# Reading a nanobody interface with an anti-sigma-factor antagonist

The target is an anti-sigma-factor antagonist from Methanoregulaceae, possibly a single domain of the protein. Its site combines a helical surface, including S62, L65, R66, L69, K73, L97, A98, F100 and I103, with loop residues such as A29, Y59 and S61.

Target sequence: MDLPETTFTLTVAKHDTAAILSVKGRIDATTAGEFEGAINSHIGMGERQIILDLSGLAYISSGGLRVLLATAKKLHSNGDRFVLCGLSVEVQKVMNLAGFTTIFSIYATVSDALAAVSSPK

Starting nanobody: QVQLAESGGGLVQAGGSLRLSCAASGRTDILRYMGWFRQAPGKERDFVAGIWFLNGDKYYADSVKGRFTITRDNYKNTLYLQMDSLKPEDTAVYYCKGLLETGEDYIYGGVWGQGTLVTVSS

Folding the sequences together gives this model.
């Protein structure tokens, strides 16, 4: 048990036109709903370029993968950007097993993700 | 311990339709997600569509939105892909995929079917 009262945290930092959502902890069947709610709250604020920084994420379940796809669907339906970065070896293994590495724009670092979303379409 | 078997592929003219089936057998209680992928010659397998069992959420690749529909029959443990308005670029081997998850919420592997060929002629 990493934290007494929660299994993950999500923090937000703004950089130019991008919102960087940083996740720490673990996304499993018991926390996937809370994770989705937190992301959706920030999307509701009108952010059009979202970088999800997963460098602090120890694990993600199939429910968490669903949240990532649902988030991409929501943002892409509005023409918005959604990119991932900082995947751990374990999370990258799960993404590879699921076949989702071609679905998302994935970068090694927040800096790489910022550079990518700063580029003109 | 989970086996997936695809069927329904074939040759069809552009603008036509096909319905693919994927029957799951064995320890189907450990499947939480099933999806369709496709592989054109010389390319990697690409995601086509997926469905999460818990809440029925569906997701489609941009290239097939509005043309393909994924559904699931819980009683038969069968996943379907209805493919309408087919284009020559949809030609590929279509694979069914399932994720294997432990009771500890750990995804430890995946299972693929053997694939079914879809050829769309112009």

All structures and binding changes here come from a prediction model, and none is measured. Numbering runs sequentially along each chain, without an antibody scheme. Replacements are always in the binder, and each design is built on and compared with the reference, the best design so far.

## CDR3 and the target's loops

Problem: Does replacing R to L at position 32 and I to Y at position 107 compromise recognition of the target?

Solution: Yes, predicted recognition is severely compromised, and the model cannot place the binder reliably. In the reference, binder R32 in CDR1 only grazes target S62, while I107 in CDR3 rests on target S61 and S62 and hydrogen-bonds through its backbone to target Y59. A tyrosine may crowd that spot, but either replacement could be responsible.

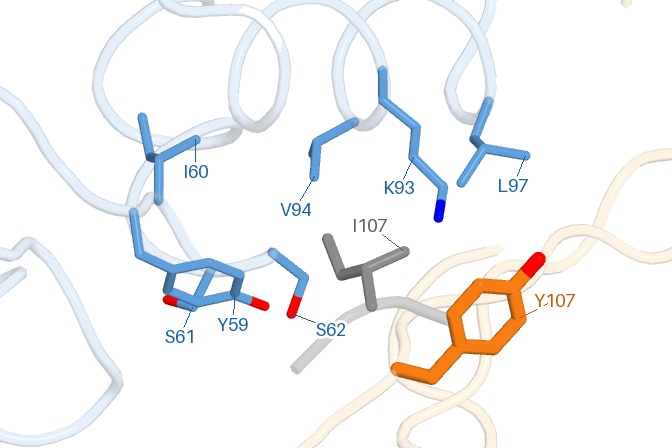
I to Y at position 107, overlaid on the earlier pose near target Y59, S61 and S62, with the old side chain gray, the new one orange and target residues blue. Only one of the repeated predictions is pictured each time, with dashes for its possible hydrogen bonds; a bond that most other predictions lack is treated as absent in the text.

Problem: Do Y to Q at position 59, D to T at 105 and Y to L at 106 confer improved recognition?

Solution: No, predicted recognition worsens sharply, with no dependable pose. Two aromatic contacts are removed together: binder Y59 in CDR2 against target L69 and K73, and binder Y106 against target Y59. Any benefit from moving binder D105's negative charge away from target D28 is hidden.

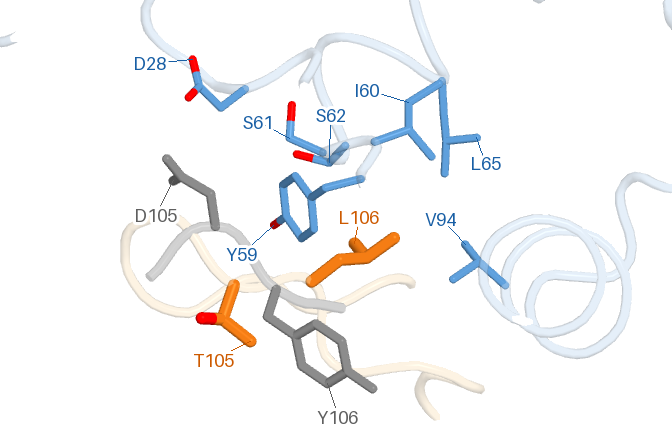
Y to L at position 106 and D to T at 105, near target D28 and Y59.

Problem: How should the design with Y to F at position 33 and Y to W at 106 rank against the reference?

Solution: Below it, by prediction. Binder F33 lies on target F100 as the tyrosine did. W106 keeps its contacts with target Y59, reaches S61, S62, L65 and V94, and hydrogen-bonds to the I60 backbone. These richer contacts do not explain the decline.

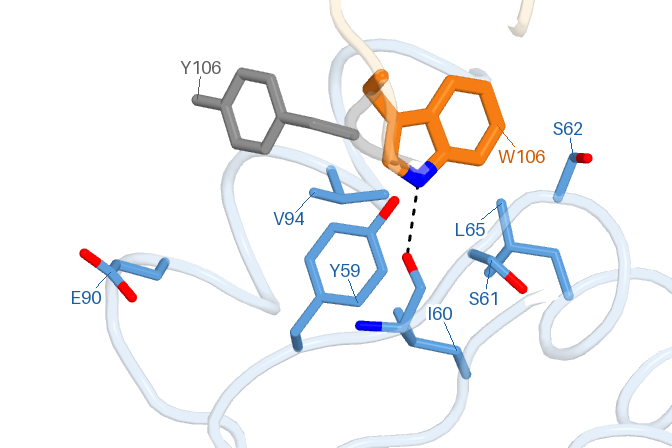
Y to W at position 106, among target Y59, I60, L65 and V94.

Problem: Do R to L at position 32 and D to Y at 105 compromise recognition?

Solution: Yes, the model predicts a large loss and settles on no pose. Binder D105 sits against target A29, where a bulky ring may not fit. However, L32 also appears in the first design, so it remains a suspect.

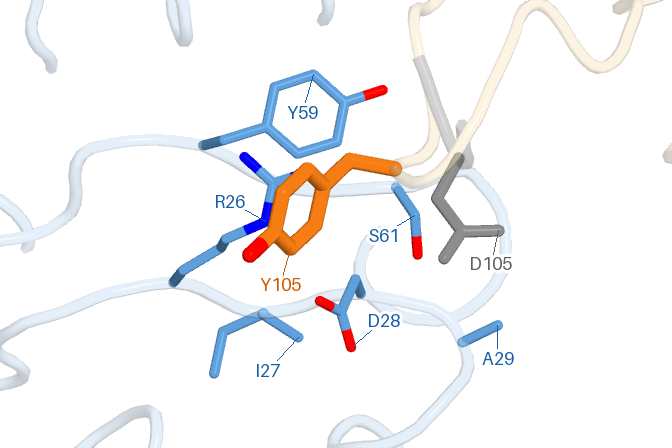
D to Y at position 105, overlaid on the earlier pose near target D28, A29 and Y59.

Problem: Do D to G at position 105 and Y to R at 106 confer improved recognition?

Solution: Yes, predicted recognition improves, and this becomes the reference. Glycine removes the negative charge beside target D28, while binder R106 stays against target Y59 and forms a salt bridge with E90. Either could help. Binder Y59 also gains target I103 and binder L99 gains target L97, although binder I107 loses its backbone hydrogen bond.

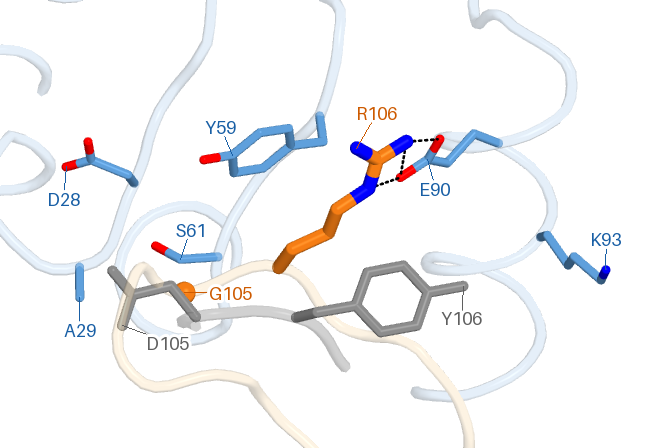
D to G at position 105 and Y to R at 106, near target D28, Y59 and E90.

Problem: Where should K to P at position 58 with R to D at 106 rank?

Solution: About level with the reference in the prediction, so neither is kept. Binder position 58 loses only a faint contact with target K73. D106 trades the salt bridge for a hydrogen bond to target Y59, and binder G105 bonds backbone to backbone with target S62. The salt bridge therefore seems dispensable.

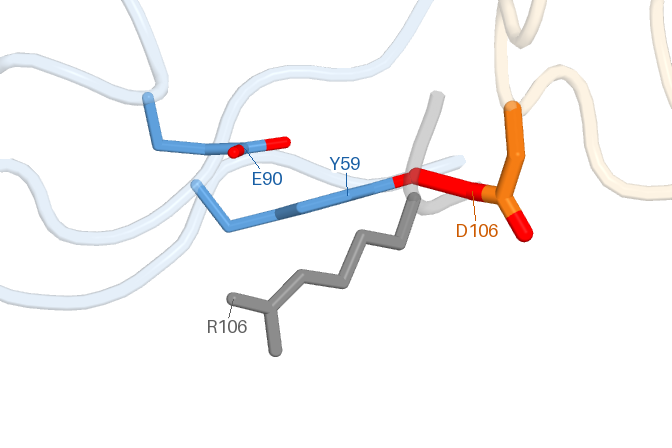
R to D at position 106, near target Y59 and E90.

Problem: Do T to V at position 102, R to T at 106 and Y to K at 108 compromise recognition?

Solution: Yes, predicted recognition falls steeply, leaving the pose uncertain. Of these CDR3 residues, only R106 holds steady contacts in the reference, with target Y59 and E90. Threonine may substitute poorly there, or the other replacements may disturb the loop's shape.

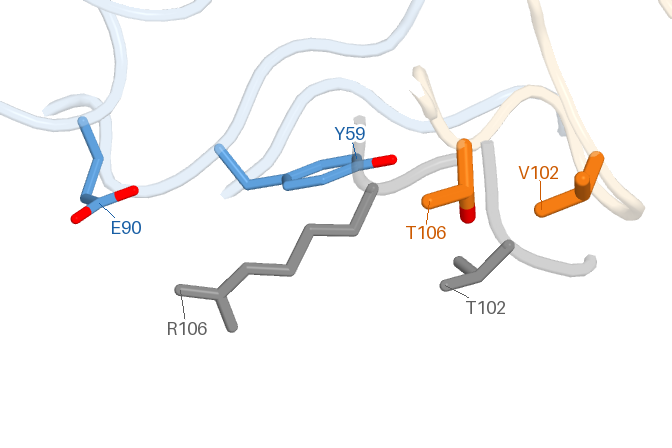
R to T at position 106 and T to V at 102, with target Y59 and E90.

Problem: Do E to L at position 101 and R to T at 106 confer improved recognition?

Solution: No, predicted recognition is far worse, without a credible pose. Binder E101 hydrogen-bonds to target S62, including its backbone, which a leucine side chain cannot do. T106 is shared with the previous design, so the cause stays open.

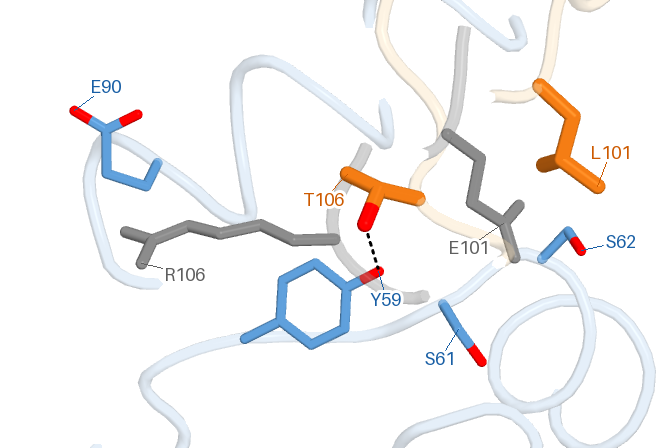
R to T at position 106 and E to L at 101, near target Y59, S62 and E90.

## CDR1, CDR2 and the helical surface

Problem: How should Y to L at position 33 with N to P at 55 be ranked?

Solution: Above the reference, by prediction, and both are carried forward. Binder L33 gives up the tyrosine's contact with target F100 and only brushes A98. In CDR2, P55 settles against target R66, which asparagine hardly reached. Binder K58 gains a backbone hydrogen bond to target K73, and binder Y59 bonds to the target A98 backbone, suggesting a better-seated CDR2.

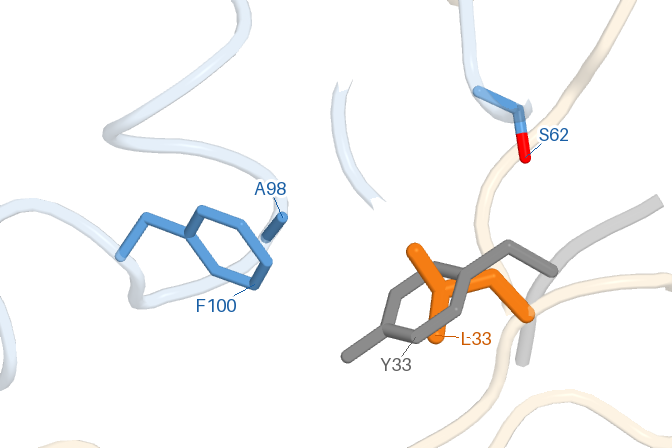
Y to L at position 33, near target S62, A98 and F100.

Problem: Do K to M at position 58 and E to Q at 101 compromise recognition?

Solution: Yes, the predicted loss is large, although both residues keep their hydrogen bonds, to target K73 and S62 respectively. Binder W52 loses its contact with target F100 and its bond to S62, and binder F47 leaves target G99. The binder may have shifted, but the local contacts do not show why.

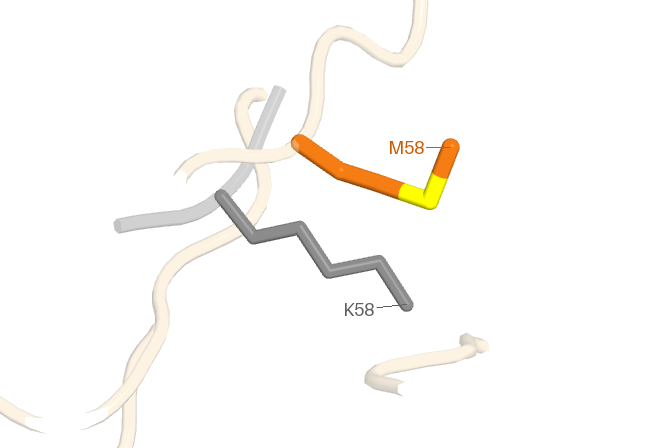
K to M at position 58, with no target residue near enough to draw.

Problem: Do L to Y at position 33, K to P at 58 and R to D at 106 confer improved recognition?

Solution: Yes, predicted recognition improves, giving a new reference. Binder Y33 now rests on target A98, and P58 retains the backbone bond to target K73. D106 hydrogen-bonds to target Y59, which arginine only leaned on, and binder G105 gains a backbone bond to target S62.

This sequence differs from the earlier P58 and D106 design only by P55, which points to a benefit from that proline. Contacts do not explain it, since P55 now scarcely reaches target R66.

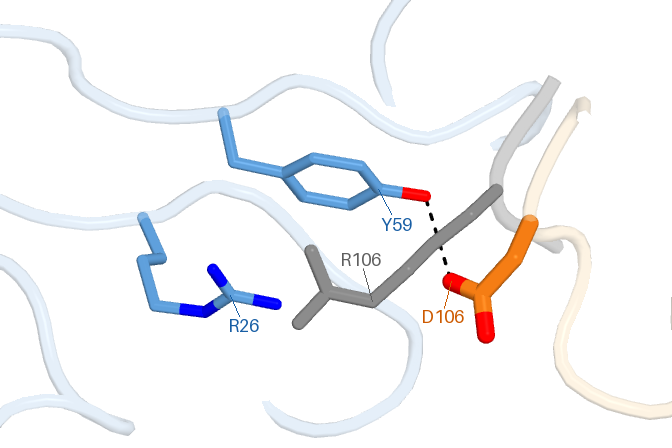
R to D at position 106, near target R26 and Y59.

## CDR3 around target S62 and L97

Problem: Where should K to L at position 97, E to T at 101 and I to T at 107 rank?

Solution: Far below the reference, with no reliable pose predicted. Leucine cannot reproduce binder K97's hydrogen bond to the target L97 backbone. The shorter threonines may also fail to reach target S62, which binder E101 bonds to and I107 rests against.

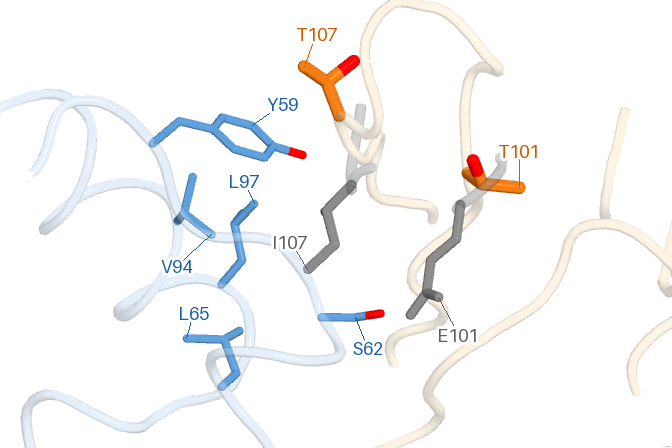
I to T at position 107 and E to T at 101, overlaid on the earlier pose near target S62, V94 and L97.

Problem: Do E to S at position 101 and D to Y at 106 compromise recognition?

Solution: Yes, predicted recognition drops greatly, and the placement is uncertain. The replacements remove side chains that hydrogen-bond to target S62 and Y59. The starting binder accommodates Y106, so suspicion leans toward the short S101, though the surrounding sequence has changed.

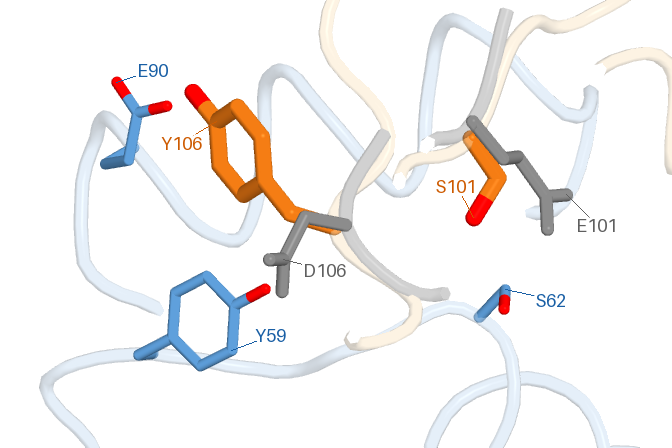
D to Y at position 106 and E to S at 101, near target Y59, S62 and E90.

Problem: Do Y to S at position 59, L to F at 99 and I to Y at 107 confer improved recognition?

Solution: No, the prediction is much worse and yields no trustworthy pose. Serine removes the binder ring covering target L69, F100 and I103. Meanwhile, larger rings may crowd target L97 and A98 at binder position 99, and target S62 at position 107.

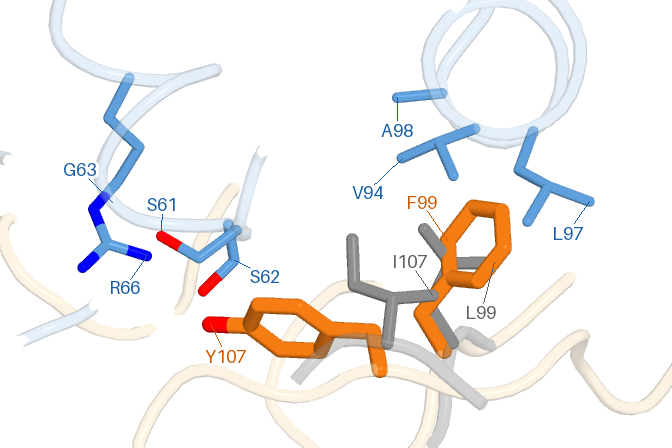
I to Y at position 107 and L to F at 99, overlaid on the earlier pose near target S62, L97 and A98.

## CDR2 and the tip of CDR3

Problem: How should P to M at position 55 with P to G at 58 be ranked?

Solution: Roughly level in the prediction, so the reference stands. Binder M55 reaches target L69, and G58 keeps the bond to target K73, as a backbone contact allows. Proline's rigidity is apparently not required, though the new contact may offset its loss.

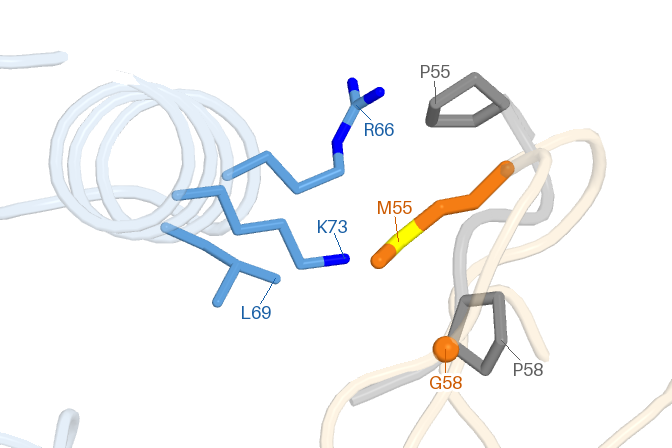
P to M at position 55 and P to G at 58, near target R66, L69 and K73.

Problem: Do L to F at position 54 and E to D at 104 compromise recognition?

Solution: No, predicted recognition is essentially unaffected, and the reference stays. Before and after, binder position 54 merely skims target R66 and position 104 skims A29. Such peripheral positions probably tolerate similar side chains.

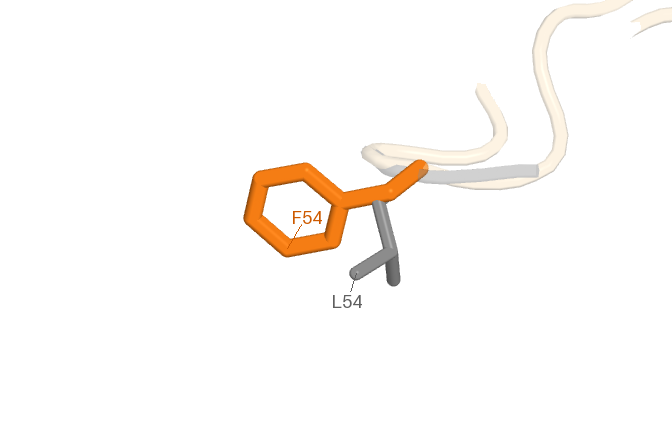
L to F at position 54, with no target residue within drawing range.

Problem: Do D to A at position 57, Y to M at 59 and G to S at 105 confer improved recognition?

Solution: No, predicted recognition worsens markedly, with no convincing pose. Binder D57 has little contact to lose. Methionine, however, lacks binder Y59's flat ring and the hydroxyl that can bond to the target A98 backbone. Serine may also disturb the backbone contact between binder G105 and target S62.

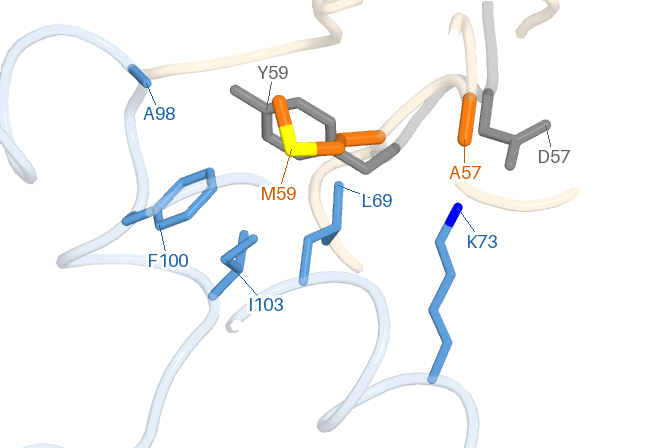
Y to M at position 59 and D to A at 57, overlaid on the earlier pose near target L69, A98, F100 and I103.

## What this target wants

The best design overall carries N to P at position 55, K to P at 58, D to G at 105 and Y to D at 106. It is predicted to bind far better than the start, with a confidently modelled interface.

Final nanobody: QVQLAESGGGLVQAGGSLRLSCAASGRTDILRYMGWFRQAPGKERDFVAGIWFLPGDPYYADSVKGRFTITRDNYKNTLYLQMDSLKPEDTAVYYCKGLLETGEGDIYGGVWGQGTLVTVSS

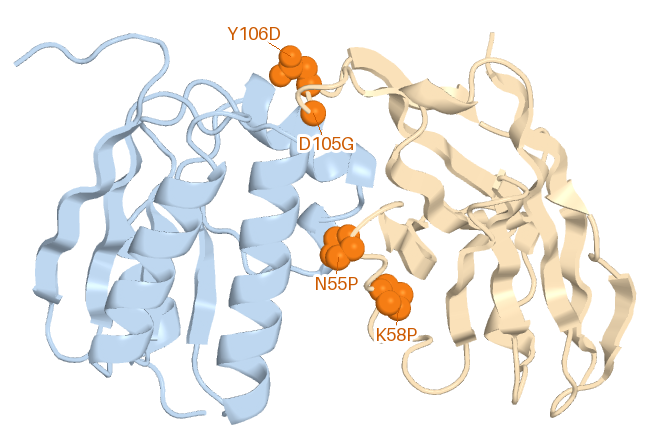
The final complex, with the target pale blue, the binder pale orange and side chains that differ from the start as orange spheres.

The predictions favor aromatic binder residues over the helical surface. W52 spans target L65, R66, L69 and F100, while Y59 covers L69, F100 and I103. Binder Y33, framework F47 and aliphatic L99 surround target A98. W52 and F47 are never replaced, so their importance is inferred from contacts alone.

In CDR3, the predictions favor K97 donating a hydrogen bond to the target L97 backbone, and E101, G105 and I107 gathered at target S62. Position 106 accepts either charge, D or R, beside target Y59. At the margins, positions 54, 55, 58 and 104 allow some variety, with P preferred to N at 55.

The predictions discourage replacing binder Y59, E101 or I107, and placing D, T, Y or S at 105 rather than G. Those changes are only compared in combination with others, so no single one is proven costly. Added bulk and extra contacts do not by themselves improve predicted recognition.